Engineer: The target is a bacterial DUF2922 domain-containing protein: MEKTLELIFTKSDGAKKTLSIADPREGLTLADAKTAADKIIAANVLTSGGLELTEFTEARIKTVTIDVLA

The starting minibinder is: MMSKLILELELLILMEFMKELAPEAREAAEKGNEEELEEILKQFKKTREKIEEIIKELKKEDDGEVDDLKEKIEKEIEAIVKVMIKAADKFKKN

The two are predicted to dock like this:
């Protein structure tokens, strides 16, 4: 079972940017993710494809399970 | 007071975006777009400076584990710097 934290941002042109972080800490909450993401946006130090990030919109956990057939 | 968890998340976010700057710099260099490459290198410097600020904050709150985290981050940054240097060297040969 593999878990990935996906953070979704809006760029200055309205497009979405998804950031993937492997092996998130257990117990991570939306509030924790939002607080960190909002601080980064306020610092205005990130771009993606030359566009600034303007808003943090979603945090989610993506879980992948692989069942090997016997 | 800022949580250690929040500071660690900030670092992880910044590192993932910094990793994207390396291929963007390589592409700009391959196109010969010096203006784009200079902006990417400037962005890399800004992101690196922010990472160093957050590491300083972590040291104020937790002395024991911060040195290991700093070392891992510095190794990743060094790998990215090697890519950035190769990209910049293309314009040096012109």
């Amino acid at each position: 079972m593999e878990k990935t934290l996906e953070l979704i941002f809006t760029k200055s042109d309205g497009a979405k940017k998804t950031l993937s972080i492997a092996d998130p800490r257990e117990g991570l909450t939306l509030a924790d993710a939002k607080t960190a993401a909002d601080k980064i946006i306020a610092a205005n130090v990130l771009t993606s494809g030359g566009l600034e990030l303007t808003e943090f919109t979603e945090a989610r956990i993506k879980t992948v399970t692989i069942d090997v057939l016997a | 007071m800022m949580s250690k968890l929040i500071l660690e998340l900030e670092l992880l976010i910044l590192m993932e975006f910094m990793k994207e700057l390396a291929p963007e710099a390589r592409e700009a260099a391959e196109k010969g777009n010096e203006e784009e490459l200079e902006e990417i290198l400037k962005q890399f410097k800004k992101t690196r400076e922010k990472i160093e600020e957050i590491i300083k904050e972590l040291k104020k709150e937790d002395d024991g584990e911060v040195d290991d985290l700093k070392e891992k981050i510095e190794k990743e940054i060094e790998a990215i710097v090697k890519v950035m240097i190769k990209a910049a060297d293309k314009f040096k040969k012109n």

Where do they meet?

Analyst: The binder's first helix lies between a target helix bearing Ala36, Lys39 and Ile40 and target strands bearing Leu7, Leu19 and Ile21, with the target's Arg25 in a nearby loop. The binder's second helix reaches the target's Val45 and Thr47. All structures and binding changes here are predictions, not measurements.

Engineer: What does Met2Leu do to the binder? Met2 sits in a loop with no stable target contact.

Analyst: It is predicted to be neutral and is not kept. Leucine only grazes the target's Asp32.

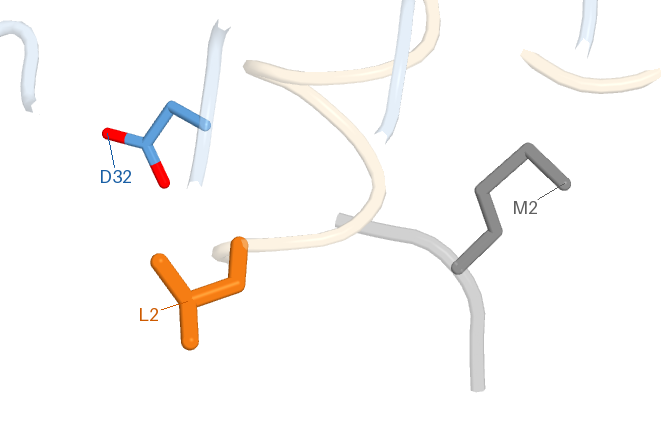
Met2Leu near target Asp32, with the old binder overlaid on the new pose, the old side chain gray, the new orange and target residues blue. The close-ups each come from a single predicted structure, whose polar contacts are dashed; the discussion ignores those that don't recur across predictions.

Engineer: And Leu12Asp, in the first helix, where leucine rests against the target's Ile21?

Analyst: It ranks about the same, so Leu12 stays. Aspartate keeps that contact and forms a salt bridge with the target's Arg25, perhaps offsetting the loss of hydrophobic surface.

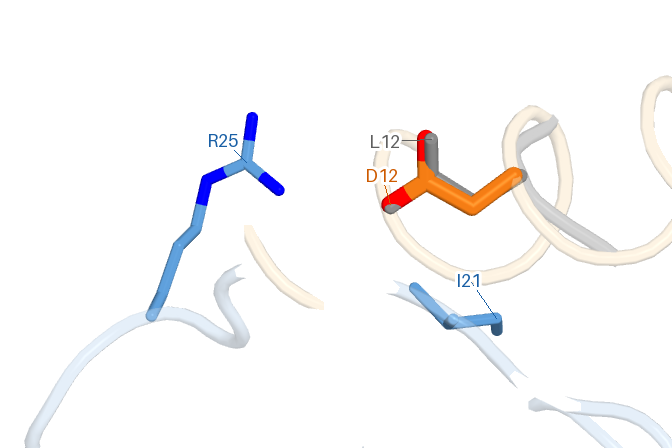
Leu12Asp with target Ile21 and Arg25.

Engineer: Next door, Ile13 touches the target's Leu7, Leu19, Ala36 and Ile40. What about Ile13Phe?

Analyst: Predicted affinity hardly moves, and Ile13 stays. The ring reaches further across the target's strands, to Leu5, Ser20 and Ile21, but binder residues 10 and 14 lose contacts with the target helix. The changes may cancel.

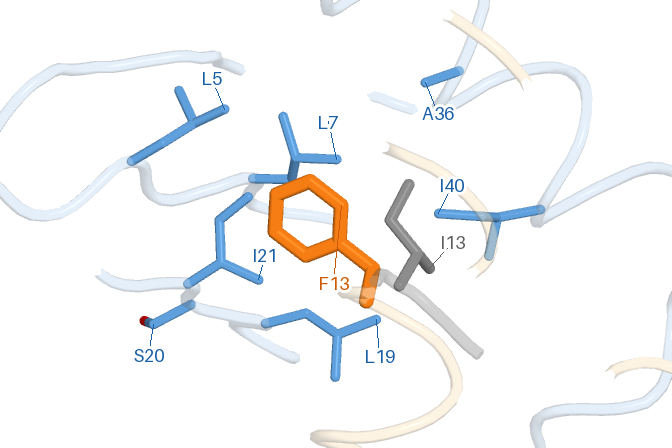
Ile13Phe among target Leu5, Leu7, Leu19, Ile21 and Ile40.

Engineer: Take Glu10Met/Glu16Val/Phe17His/Lys59Glu. On the target, Glu10 touches Ala36, Lys39 and Ile40; Glu16 touches Leu19; and Phe17 touches Lys17, Leu19, Leu46 and Leu53. Lys59, in the second helix, has no partner.

Analyst: This mutant ranks higher and becomes the best design so far. Met10 and Val16 keep their predecessors' partners, plausibly suiting those largely nonpolar surfaces better than glutamate. His17 hydrogen-bonds to the target's Val45 backbone and lies against Leu46 and Thr47, while Glu59 touches nothing. No single substitution can be credited.

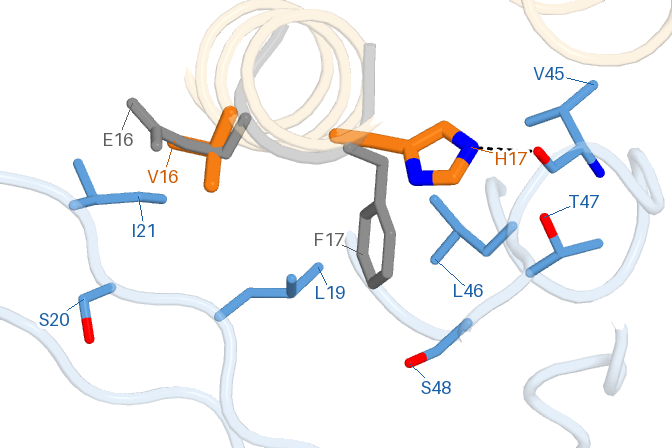
Phe17His and Glu16Val near target Leu19, Val45, Leu46 and Thr47.

Engineer: From there, what about Ile13Leu/Leu14Asn/Val16Ile/His17Tyr? Ile13 now touches the target's Leu7 and Ile40, Leu14 its Ile40 and Val16 its Leu19, while His17 bonds to its backbone.

Analyst: The calculation strongly disfavors it and gives no reliable pose. A polar asparagine beside the target's Ile40 could be costly, but any of the four might contribute.

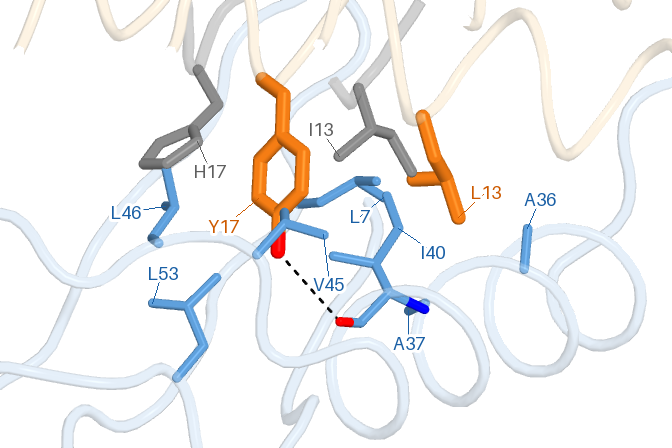
Ile13Leu and His17Tyr near target Leu7, Ile40, Val45 and Leu46.

Engineer: And Leu9Trp? This first-helix leucine nestles against the target's Leu28, Ala33 and Ala36.

Analyst: It is a poorer predicted binder. Tryptophan adds the target's Leu5, Leu7 and Asp32, but the binder's Leu5 loses target Arg25, and its Lys50 loses target Ala43. The bulky ring probably disturbs how the helices sit.

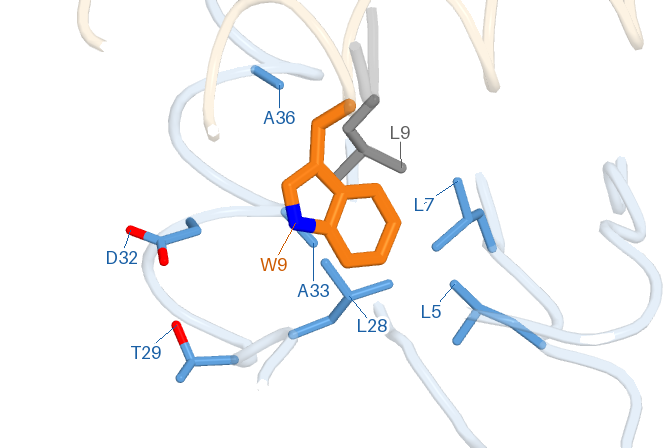
Leu9Trp among target Leu5, Leu7, Leu28, Asp32, Ala33 and Ala36.

Engineer: Consider Glu8Lys/Leu9His/Ile13Tyr/Glu24Lys. Glu8 forms a salt bridge with the target's Arg25, Leu9 and Ile13 fill the hydrophobic groove, and Glu24 brushes the target's Gly49.

Analyst: Predicted affinity decreases sharply. The binder adopts another pose, in which none of the four holds a contact. Reversing the charge beside Arg25 and putting polar rings in the groove are both plausible causes.

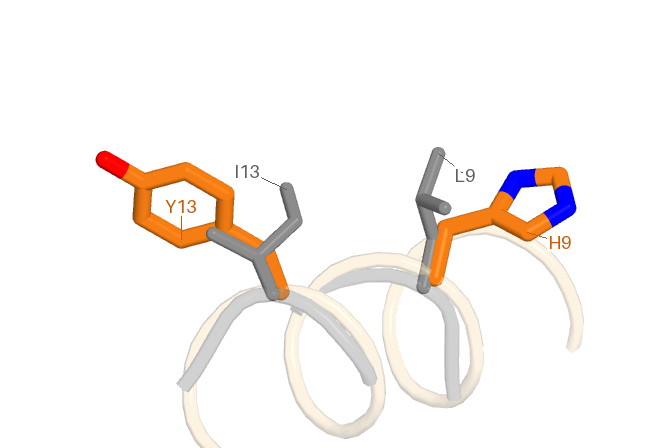
Ile13Tyr and Leu9His, with the old binder overlaid on the new pose and no target residue close enough to draw.

Engineer: What about Leu12Gly/Ile13Val/Leu14Pro/Val16Ile? These positions cover the target's Ile21, Leu7, Ile40 and Leu19.

Analyst: It ranks far lower, with no dependable pose. Glycine and proline tend to destabilize helices, so the main binding helix may suffer while also losing nonpolar surface.

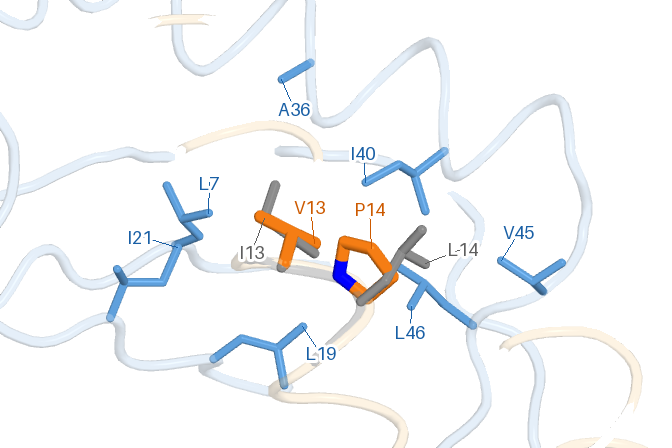
Ile13Val and Leu14Pro overlaid on the earlier pose, near target Leu7, Ile40 and Leu46.

Engineer: In the second helix, Gln43 lies against the target's Thr47. How does Gln43Asn fare?

Analyst: It is predicted to be beneficial, making this the best design so far. The shorter amide hydrogen-bonds to the target's Val45 backbone. Binder Ile13 also gains the target's Ala36 and Leu46, and binder Glu24 bonds to the Gly49 backbone, suggesting a closer fit overall.

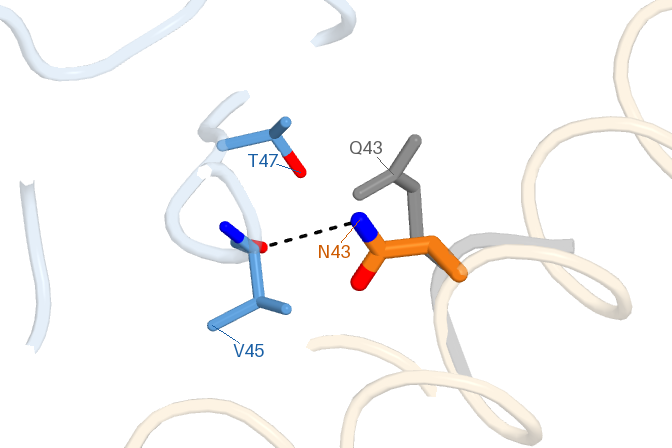
Gln43Asn with target Val45 and Thr47.

Engineer: And Glu74Lys, at a third-helix position with no target partner?

Analyst: The ranking is essentially unchanged, so Glu74 stays. Lysine makes no lasting contact either.

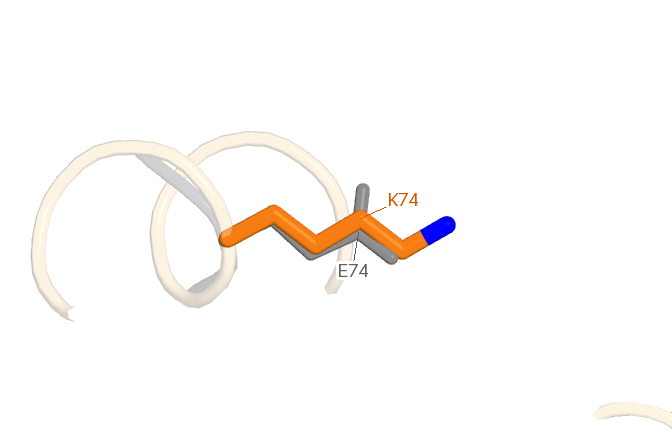
Glu74Lys, with no target residue close enough to draw.

Engineer: Take Glu8Tyr/Met10Gln/His17Tyr/Lys46Val. Glu8 pairs with the target's Arg25, Met10 lies on its helix, and His17 and Lys46 meet its Val45.

Analyst: This is a much poorer predicted binder. Gln10 and Val46 keep their partners, and Tyr17 hydrogen-bonds to the target's Thr47 instead of Val45. Tyr8 loses the salt bridge, and binder residues 5, 9 and 13 each shed a contact. Those losses may outweigh the new bonds.

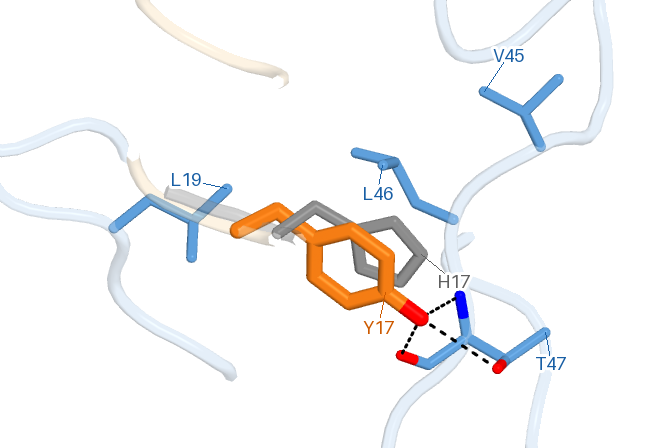
His17Tyr with target Leu19, Val45, Leu46 and Thr47.

Engineer: What about Leu5Trp/Ile13Gln/Glu20Asp/Lys46Pro? Binder Leu5 touches the target's Arg25, Leu28 and Asp32. Ile13 fills the groove, Glu20 pairs with the target's Lys17, and Lys46 rests on its Val45.

Analyst: It is predicted to be strongly deleterious. The pose changes, and all four positions lose their contacts. A polar residue in the groove and a proline within the second helix are likely suspects.

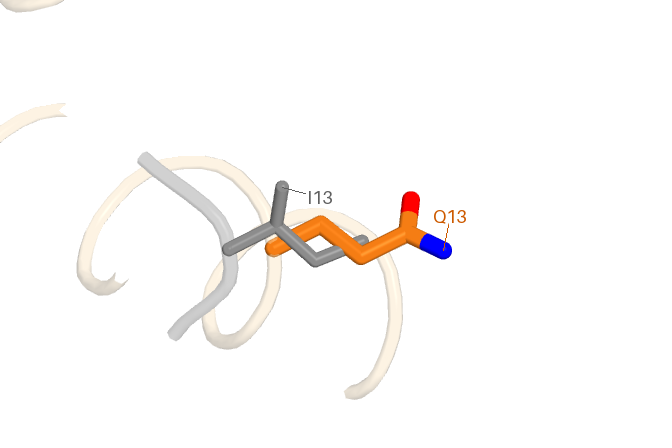
Ile13Gln, with the old binder overlaid on the new pose and no target residue close enough to draw.

Engineer: How does Met2Leu fare on this background, where Met2 still has no partner?

Analyst: It again ranks about level and is not kept. Leucine now lies against the target's Lys39, apparently to little effect.

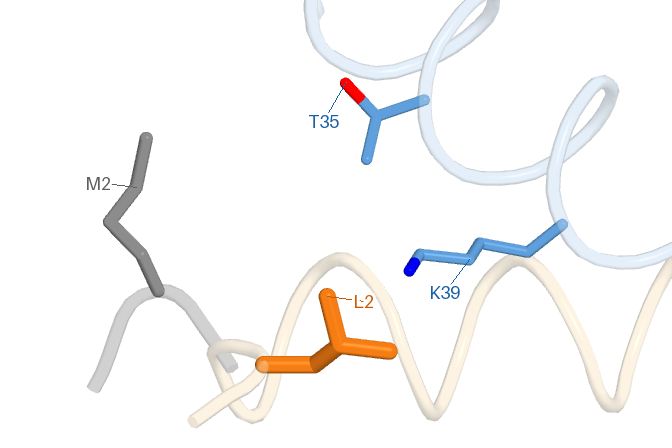
Met2Leu near target Thr35 and Lys39, with the old binder overlaid on the new pose.

Engineer: And Met2Asp/Ile6Val/Val16Glu/Lys50Phe? Met2 is free, Ile6 touches the target's Asp32, Thr35 and Ala36, Val16 its Leu19, and Lys50 its Ala43.

Analyst: The set is predicted to be neutral and is dropped. Asp2 stays free, Val6 loses the target's Asp32, and Glu16 only skims Leu19 and Ser20, while Phe50 adds Ile40. Gains may be masking losses.

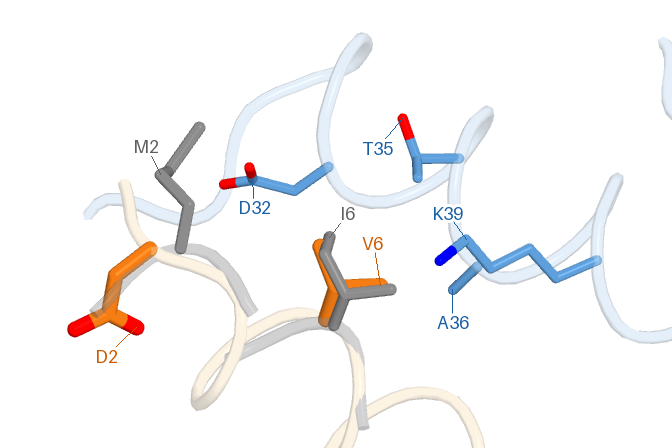
Ile6Val and Met2Asp near target Asp32, Thr35, Ala36 and Lys39.

Engineer: What does Leu12Asp do now, with Leu12 still against the target's Ile21?

Analyst: Predicted affinity again holds steady, and leucine stays. The salt bridge to the target's Arg25 reappears, so this position seems to accept either chemistry.

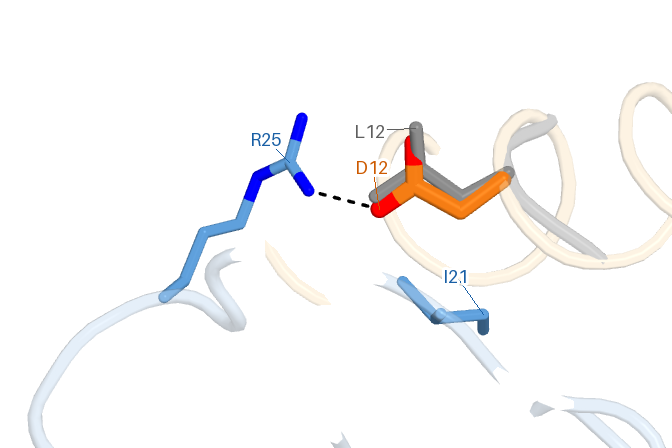
Leu12Asp beside target Ile21 and Arg25.

Engineer: And Lys42Arg, at a second-helix position without target contact?

Analyst: The calculation is indifferent, so Lys42 stays. Arginine keeps the charge and finds no partner either.

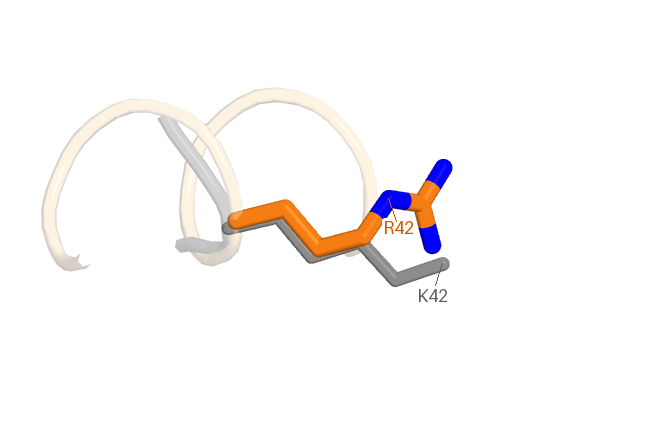
Lys42Arg, with no target residue near enough to draw.

Engineer: Consider Leu9Asn/Met10Tyr/Leu21Ile/Asn43His. Leu9 and Met10 lie on the target helix, Leu21 grazes the target's Thr47, and Asn43 bonds to its Val45 backbone.

Analyst: It ranks far lower, and no trustworthy pose emerges. Making position 9 polar and replacing the amide at 43 could both hurt, though their effects cannot be separated.

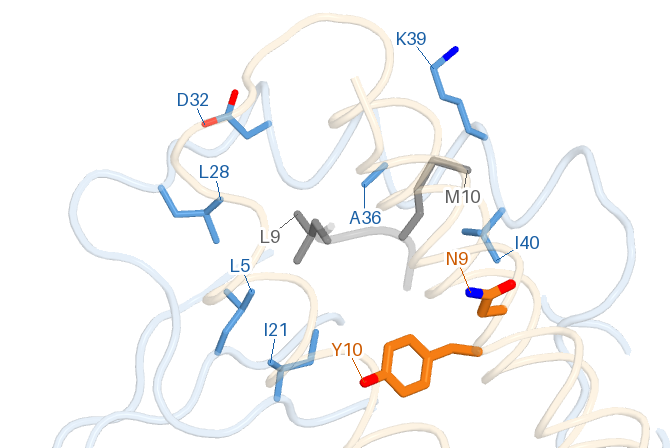
Leu9Asn and Met10Tyr overlaid on the earlier pose, near target Leu28, Ala36, Lys39 and Ile40.

Engineer: What about Met2Phe/Val16Ile/Glu24Arg/Lys46Ile? Met2 is free, Val16 touches the target's Leu19, Glu24 bonds to its Gly49 backbone, and Lys46 touches its Val45.

Analyst: Predicted affinity decreases. Phe2 gains the target's Thr35 and Lys39, and Ile46 keeps Val45, but Ile16 and Arg24 make only glancing contacts. The lost backbone bond may be part of the cost.

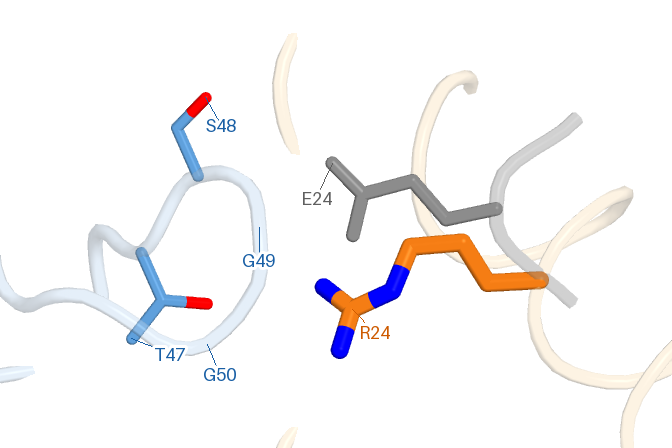
Glu24Arg near target Thr47, Ser48, Gly49 and Gly50.

Engineer: And Met2Leu/Ile6Val/Glu20Asn/Ile80Thr? Ile6 lies on the target helix and Glu20 pairs with the target's Lys17, while Met2 and third-helix Ile80 have no partners.

Analyst: The calculation favors it, so it becomes the best design so far. Leu2 meets the target's Lys39, Val6 keeps Asp32, Thr35 and Ala36, Asn20 gives up the salt bridge, and Thr80 touches nothing. Met2Leu alone is neutral, and the contacts do not explain the gain.

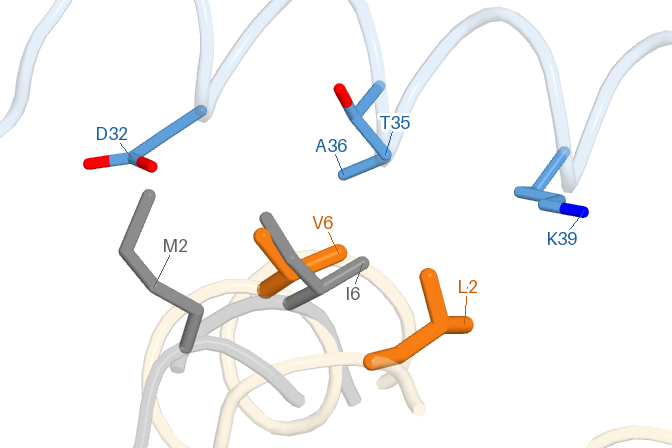
Ile6Val and Met2Leu with target Asp32, Thr35, Ala36 and Lys39.

Engineer: Which design is best overall?

Analyst: That one. It carries Met2Leu/Ile6Val/Glu10Met/Glu16Val/Phe17His/Glu20Asn/Gln43Asn/Lys59Glu/Ile80Thr and ranks far above the start, with a confidently predicted interface: MLSKLVLELMLLILMVHMKNLAPEAREAAEKGNEEELEEILKNFKKTREKIEEIIKELEKEDDGEVDDLKEKIEKEIEATVKVMIKAADKFKKN

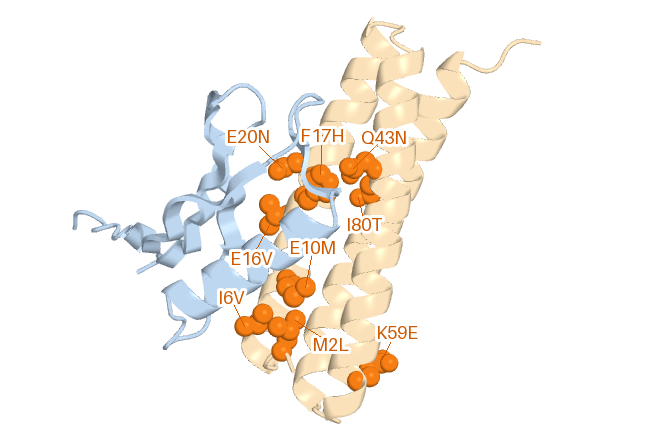
The final complex, with the target pale blue, the binder pale orange and side chains that differ from the start as orange spheres.

Engineer: So what does this target want from a binder?

Analyst: The predictions favor an intact first helix with a nonpolar face. Binder Leu5, Val6, Leu9, Met10, Ile13, Leu14 and Val16 cover the target's helix and neighboring residues such as Leu7, Leu19 and Leu28. Size matters locally: position 13 tolerates phenylalanine, whereas position 9 prefers leucine to tryptophan.

Around that face, the favored design pairs Glu8 with the target's Arg25 and bonds to exposed target backbone, through His17 and Asn43 at Val45, Lys46 at Asn44, and Glu24 at Gly49. Of these, only Asn43 shows a predicted benefit as a lone substitution. Binder positions 2, 12, 42 and 74 tolerate the single changes tried.

The predictions argue against polar residues at 9, 13 or 14, helix breakers in either binding helix, and losing the acid at 8, though that evidence comes from combined substitutions. Extra contacts alone do not ensure a better predicted binder.